The target is an HTH MerR-type domain-containing protein from Gammaproteobacteria. The site is a mostly helical patch where several glutamates surround a tryptophan, and the binder is a nanobody.

Target sequence: MYIGEVAKKTGLSIKAIRLYEERGLITLPPRKGRYRYYNASHVEILNLIKEAKSLGSTLSQLEAVIVYDNGEVDWPKIESFLIKLKCQLTQQTEILKERIGKVDACLSAINSCPTMLDSAPKGRE

Starting nanobody: QLQLVESGGGLVQAGGSMRLSCAASRNIASDAMGWHRQAPGKQRELVAKIKDGYTAYADSVKGRFTISRDNTKNTVYLQMNSLKVEDTAVYYCAAFDFITMQAYWGQGTQVTVSS

In silico complex, binder last:
């Protein structure tokens, strides 16, 4: 497929796709006539790059992880990186849960003093 | 949409062999395919996975189980040899589509290993 279809399938700009090729994140596509001709494996790796960046990975991190041996991407290395990313996201989730718990405690303290929140005639006895 | 249908489960004696099949409703050459299992009262665990030429296995099944696929039949296999009672579980076929970034699961097939 040509770069226009790749851009449509991945949601990446043509400029981004060419940058990732230049940086070695995808293999050099063969030419079909005068134009680069991409395969399904290119689209797979481009989608992986897009998703990893949306999850907080930097392009420099991905350059260290997405490496090729005899034209084949090192899936074990990508897997190790994704496990580390999952661990980092899990840790962030636990921090956010703790913060939510603190907010809940504050709300409970406010609600346990209804006279401050309710100016009705019954008030505090 | 991708539908996955497992077959080939059943009852087998310990030390026996069994082959599971997972029929896909479309071409799966680009998908990452896997087998998971869930024993009663336990969490679902990865058993084997395949993406292109890369395969990996859980330590508990290495050397006994082999994942393979036939892209012309849109089918993934799990060959299970030297079966143990602890291999008793519901086995699920799973797929991950890197084009759409979507995961798919089959309904599962029961494997029971008797002593």
């Amino acid at each position: 497929m040509y770069i226009g279809e790749v851009a449509k399938k991945t949601g990446l700009s043509i400029k981004a796709i060419r940058l990732y090729e230049e940086r070695g994140l995808i293999t050099l596509p063969p030419r079909k006539g005068r134009y680069r001709y991409y395969n399904a494996s290119h689209v797979e790796i481009l989608n992986l790059i897009k998703e990893a960046k949306s999850l907080g990975s930097t392009l420099s991190q991905l350059e260290a992880v997405i490496v090729y041996d005899n034209g084949e991407v090192d899936w074990p290395k990508i897997e190790s990186f994704l496990i580390k990313l999952k661990c980092q996201l899990t840790q962030q989730t636990e921090i956010l849960k703790e913060r939510i718990g603190k907010v809940d405690a504050c709300l409970s303290a406010i609600n346990s003093c209804p006279t401050m929140l309710d100016s009705a005639p019954k008030g505090r006895e | 949409q991708l539908q996955l249908v497992e077959s080939g489960g059943g009852l087998v004696q310990a030390g026996g062999s069994m082959r599971l099949s997972c029929a896909a409703s479309r071409n799966i050459a680009s998908d990452a395919m896997g087998w998971h299992r869930q024993a009663p009262g336990k969490q679902r665990e990865l058993v084997a996975k395949i993406k292109d030429g890369y395969t990996a296995y859980a330590d508990s099944v290495k050397g006994r189980f082999t994942i393979s696929r036939d892209n012309t039949k849109n089918t993934v296999y799990l060959q299970m040899n030297s079966l143990k009672v602890e291999d008793t579980a519901v086995y699920y076929c799973a797929a991950f589509d890197f084009i759409t970034m979507q995961a798919y699961w089959g309904q599962g097939t029961q494997v029971t290993v008797s002593s």

Residues are numbered sequentially along each chain, not by an antibody scheme. At the start, the nanobody's Lys49 and Lys51 form salt bridges with target Glu79 and Glu44, while its CDR3 loop lies along the helix carrying target Asn47. Each mutant is made from, and compared with, the best design so far, called the template. All structures and effects here are model predictions, untested by experiment.

## Ser30 to Arg

Q: Ser30, in the binder's CDR1, hydrogen-bonds to target Glu44. What does swapping it for Arg do?

A: Predicted affinity increases, and this mutant becomes the template. Arg30 forms a salt bridge with Glu44 and rests against target Ala40 and Ser41, so both charge and reach probably help. Binder Tyr54 also gains packing against target Glu79.

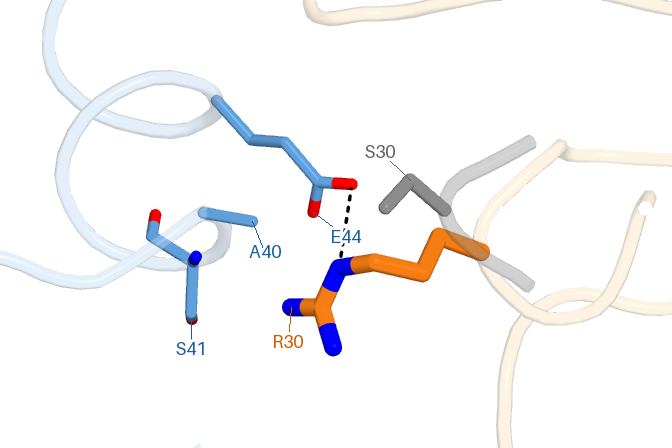
Ser30 to Arg beside target Ala40, Ser41 and Glu44, with the old side chain gray, the new one orange and target residues blue. Throughout, dashed lines are the polar contacts of just the one model drawn; the discussion ignores those that don't recur across predictions.

## Arg30 to Tyr

Q: Can Tyr replace Arg30 against target Ala40, Ser41 and Glu44?

A: The predicted effect is negative. No reliable pose emerges, but a neutral ring cannot keep the salt bridge, which may explain the decline.

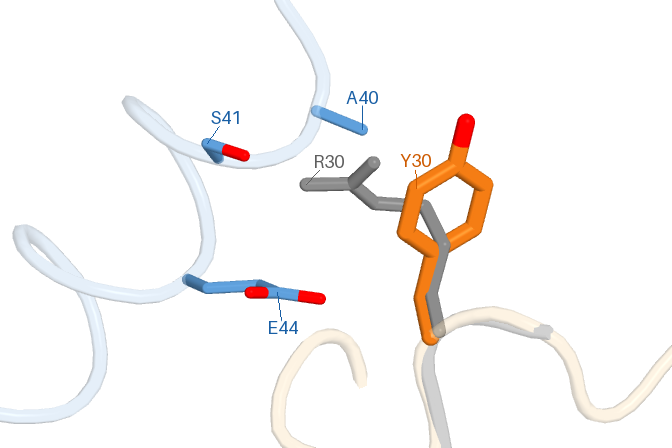
Arg30 to Tyr, with target Ala40, Ser41 and Glu44.

## Arg30 to Lys, Tyr54 to Trp

Q: Arg30 pairs with target Glu44, while Tyr54 in CDR2 covers target Trp75, Pro76 and Glu79, hydrogen-bonding to the last. What if they become Lys and Trp?

A: The pair is predicted to be tolerated, with little change, so the template stays. Lys30 hydrogen-bonds to target Ser41 and touches Glu44 without a salt bridge. Trp54 covers the same patch as Tyr, minus the hydrogen bond. The swaps could each be neutral, or could cancel.

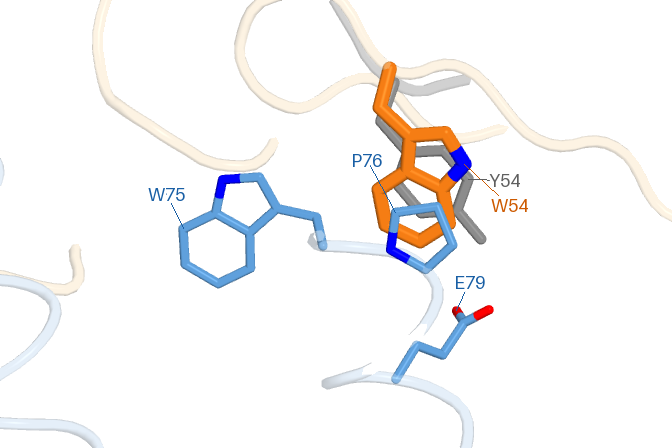
Tyr54 to Trp, with target Trp75, Pro76 and Glu79.

## Tyr54 to Asp

Q: What happens when Tyr54, lying on target Trp75, Pro76 and Glu79, becomes Asp?

A: Predicted affinity decreases sharply, and the binder cannot be placed with confidence. Asp probably gives up the ring's packing while bringing a negative charge close to Glu79.

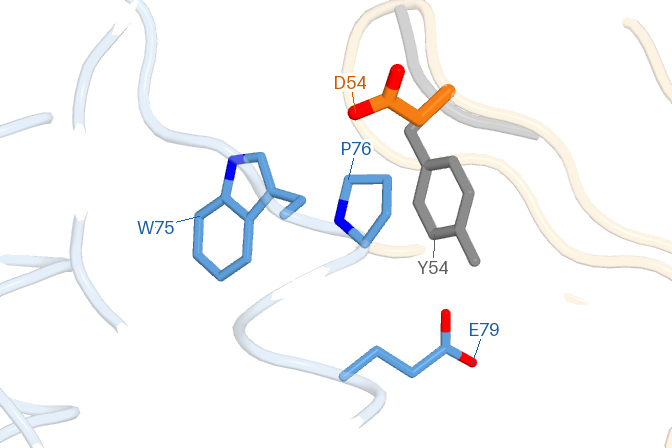
Tyr54 to Asp, with target Trp75, Pro76 and Glu79.

## Tyr54 to Trp, Met101 to Gly

Q: Tyr54 sits on the target's Trp75 patch, and Met101 in CDR3 leans on target Asn47 and Glu51. How do Trp54 and Gly101 fare together?

A: This mutant is predicted to be highly damaging, and its pose is uncertain. Trp54 is tolerated alongside Lys30, so suspicion falls on Gly101, which removes a side chain and may loosen the loop.

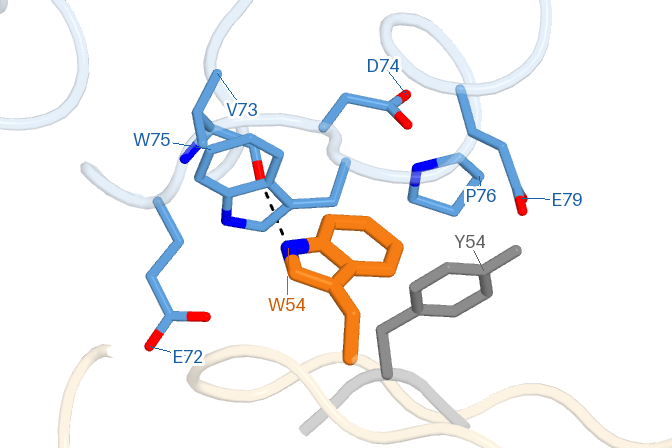
Tyr54 to Trp, with target residues including Glu72, Trp75, Pro76 and Glu79.

## Tyr54 to Leu, Met101 to Lys

Q: What about Leu for Tyr54, beside target Trp75, together with Lys for Met101, beside target Asn47 and Glu51?

A: The predicted effect is strongly negative, with no dependable pose. Leu offers less flat surface than a ring, and Lys may pack less well than Met despite the nearby glutamate. Either swap could be responsible.

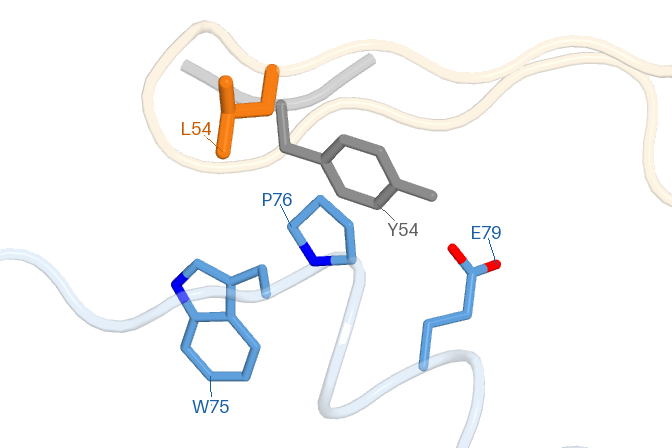
Tyr54 to Leu, overlaid on the template's pose, with target Trp75, Pro76 and Glu79.

## Phe98 to Thr

Q: Phe98 in CDR3 presses against target Glu44 and Trp75, and its backbone hydrogen-bonds to target Asn47. What does Thr do here?

A: A large decrease in predicted affinity follows. The new contacts are unclear, but Thr is probably too small to span Glu44 and Trp75.

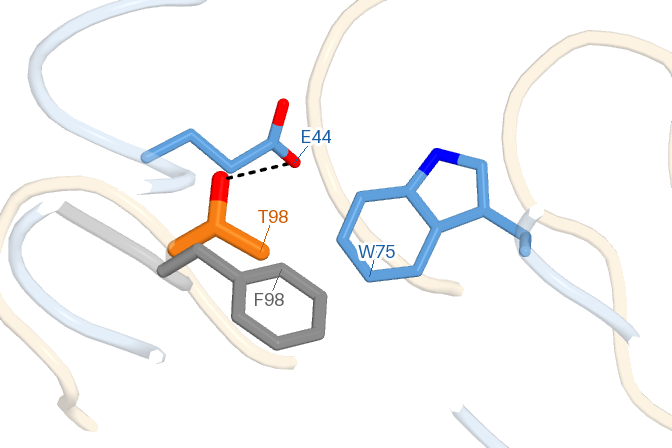
Phe98 to Thr, with target Glu44 and Trp75.

## Tyr54 to Trp

Q: What if Tyr54, on target Trp75, Pro76 and Glu79, becomes Trp with no other swap?

A: The swap is predicted to be advantageous, and Trp54 joins Arg30 in the template. It touches the same residues, and its broader ring seems to outweigh the lost hydrogen bond to Glu79. By comparison, Lys30 appears to cancel this gain in its double mutant, and Gly101 to cause the steep loss in the other.

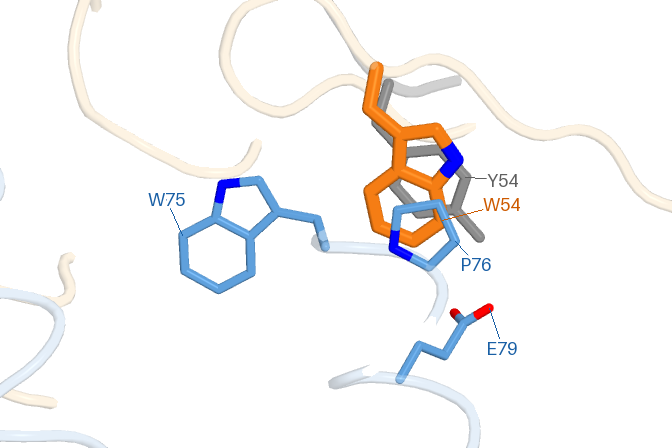
Tyr54 to Trp, with target Trp75, Pro76 and Glu79.

## Lys51 to Asn, Phe98 to Lys

Q: Lys51 in CDR2 and Phe98 both contact target Glu44 and Trp75, with Lys51 making a salt bridge to the glutamate. What follows from Asn51 and Lys98?

A: Predicted affinity decreases steeply, leaving no trustworthy pose. The new Lys apparently cannot make up for removing both the original charge and the ring, though their separate costs are unknown.

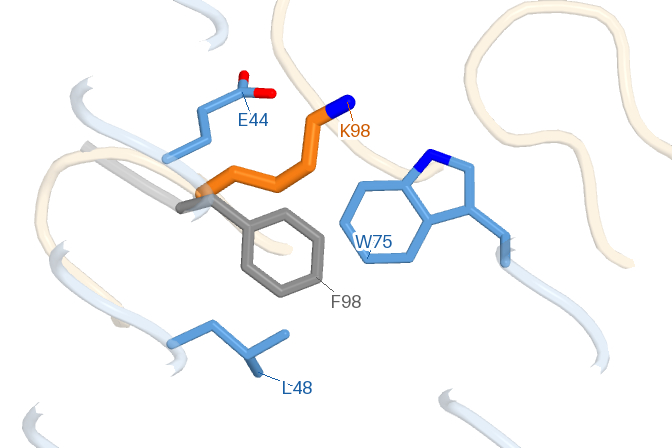
Phe98 to Lys, overlaid on the template's pose, with target Glu44, Leu48 and Trp75.

## Arg30 to Val

Q: In the current template, Arg30's contact is its salt bridge with target Glu44. How does Val compare?

A: Val is predicted to be very damaging. It only grazes Glu44, and the binder shifts position. A short, nonpolar side chain presumably offers the glutamate little.

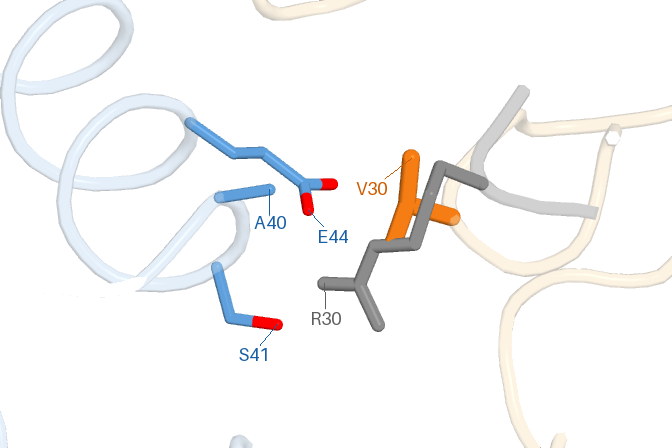
Arg30 to Val, with target Ala40, Ser41 and Glu44.

## Phe98 to Asp

Q: What if Asp takes the place of Phe98 against target Glu44 and Trp75?

A: The predicted effect is severely negative, and the pose is unresolved. As with Thr, losing the ring is the likely cause, and repulsion from Glu44 may add to it.

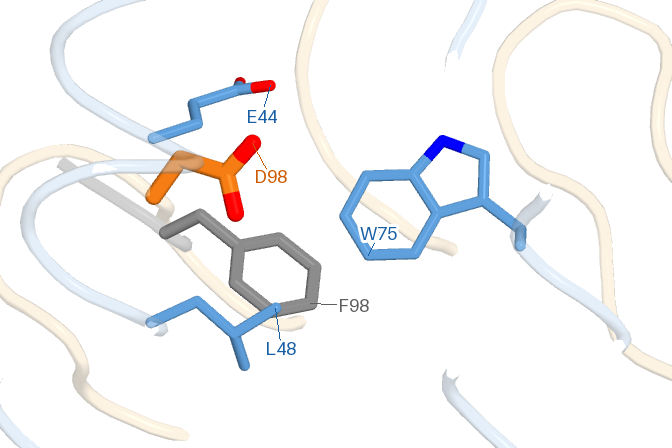
Phe98 to Asp, overlaid on the template's pose, with target Glu44, Leu48 and Trp75.

## Trp54 to Ile

Q: Trp54 covers target Trp75, Pro76 and Glu79. How does Ile do there?

A: Predicted affinity decreases greatly, with no clear placement of the binder. Hydrophobicity alone seems insufficient, perhaps because tryptophan and proline both pack well against aromatic faces.

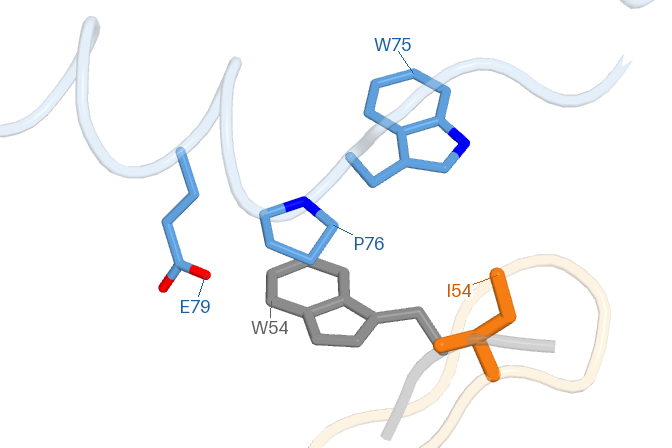
Trp54 to Ile, with target Trp75, Pro76 and Glu79.

## Arg30 to Asn

Q: What happens if Arg30, paired with target Glu44, becomes the polar but neutral Asn?

A: This swap is predicted to be damaging. Asn30 only brushes target Ala40, Ser41 and Glu44, suggesting that polarity cannot replace length and charge.

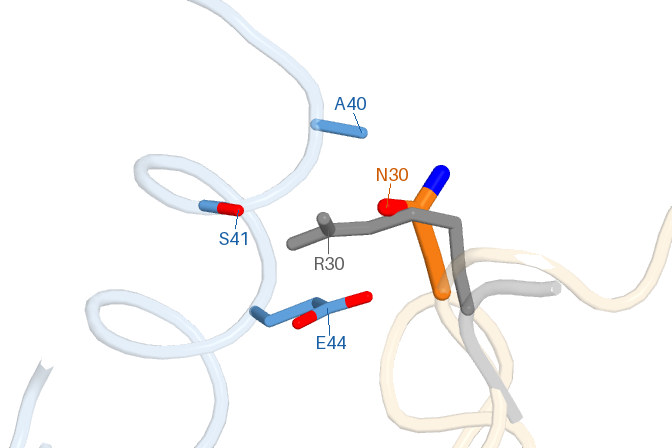
Arg30 to Asn, with target Ala40, Ser41 and Glu44.

## Arg30 to Ser

Q: With Trp54 in place, what if Arg30, the partner of target Glu44, returns to Ser?

A: Predicted affinity decreases. Ser30 scarcely reaches Glu44, and binder Ile99 loses its own contact with that residue. This mirrors the first mutant and again points to the value of the salt bridge.

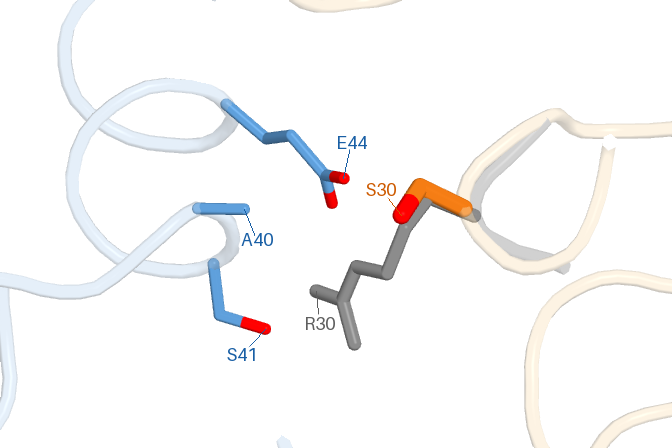
Arg30 to Ser, with target Ala40, Ser41 and Glu44.

## Gly53 to Ser, Asp97 to Ser

Q: Neither Gly53 in CDR2 nor Asp97 in CDR3 consistently touches the target. What if both become Ser?

A: The predicted effect is positive, and both swaps enter the template. Ser53 hydrogen-bonds to target Glu72, a loop residue, including through a backbone bond. Ser97 makes no lasting contact, though removing a negative charge near an acidic site may help. Neither swap is tried alone, so the credit cannot be assigned.

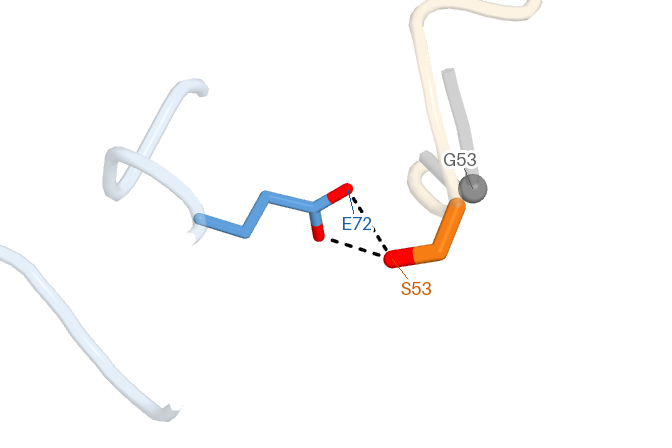
Gly53 to Ser, with target Glu72.

## Arg30 to Asn, Ile99 to Val

Q: Arg30 now lies along target Ala40, Ser41 and Glu44 with its salt bridge intact, and Ile99 in CDR3 meets target Val43 and Glu44. What do Asn30 and Val99 do?

A: Together they are predicted to be damaging, and the template stands. Asn30 makes only faint contact. Val99 keeps the backbone hydrogen bond to target Asn47 but loses Ile's packing. Asn30 is unfavorable on its own, so Val's share is uncertain.

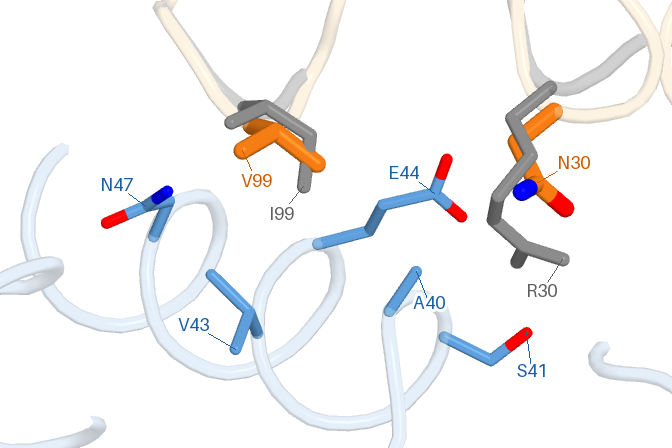
Ile99 to Val and Arg30 to Asn, with target Ala40, Ser41, Val43, Glu44 and Asn47.

## What this target wants

The best design carries Ser30 to Arg, Gly53 to Ser, Tyr54 to Trp and Asp97 to Ser. It is predicted to be far better than the start, with moderate confidence in the modelled interface.

Final nanobody: QLQLVESGGGLVQAGGSMRLSCAASRNIARDAMGWHRQAPGKQRELVAKIKDSWTAYADSVKGRFTISRDNTKNTVYLQMNSLKVEDTAVYYCAAFSFITMQAYWGQGTQVTVSS

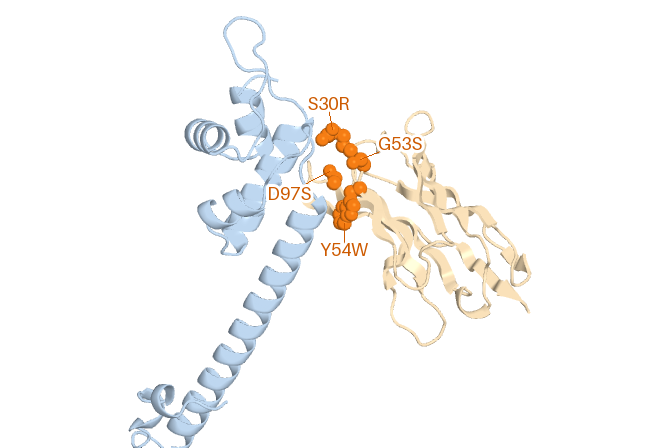
The final complex, with the target pale blue, the binder pale orange and side chains that differ from the start as orange spheres.

The predictions favor aromatic rings around target Trp75, flanked by positive charges that meet the glutamates. On the binder, that means Trp ahead of Tyr at position 54, Phe at 98, and Arg at 30 to reach target Glu44. They also favor keeping Met101 against target Asn47 and Glu51, and Ser53 and Ser97 as a pair. The binder's Lys49 and Lys51 supply salt bridges and Ile99 adds packing, though no mutant isolates their value.

The swaps to avoid, by these predictions, are small or charged replacements for either ring, Ile at 54, Gly at 101 and neutral residues at 30.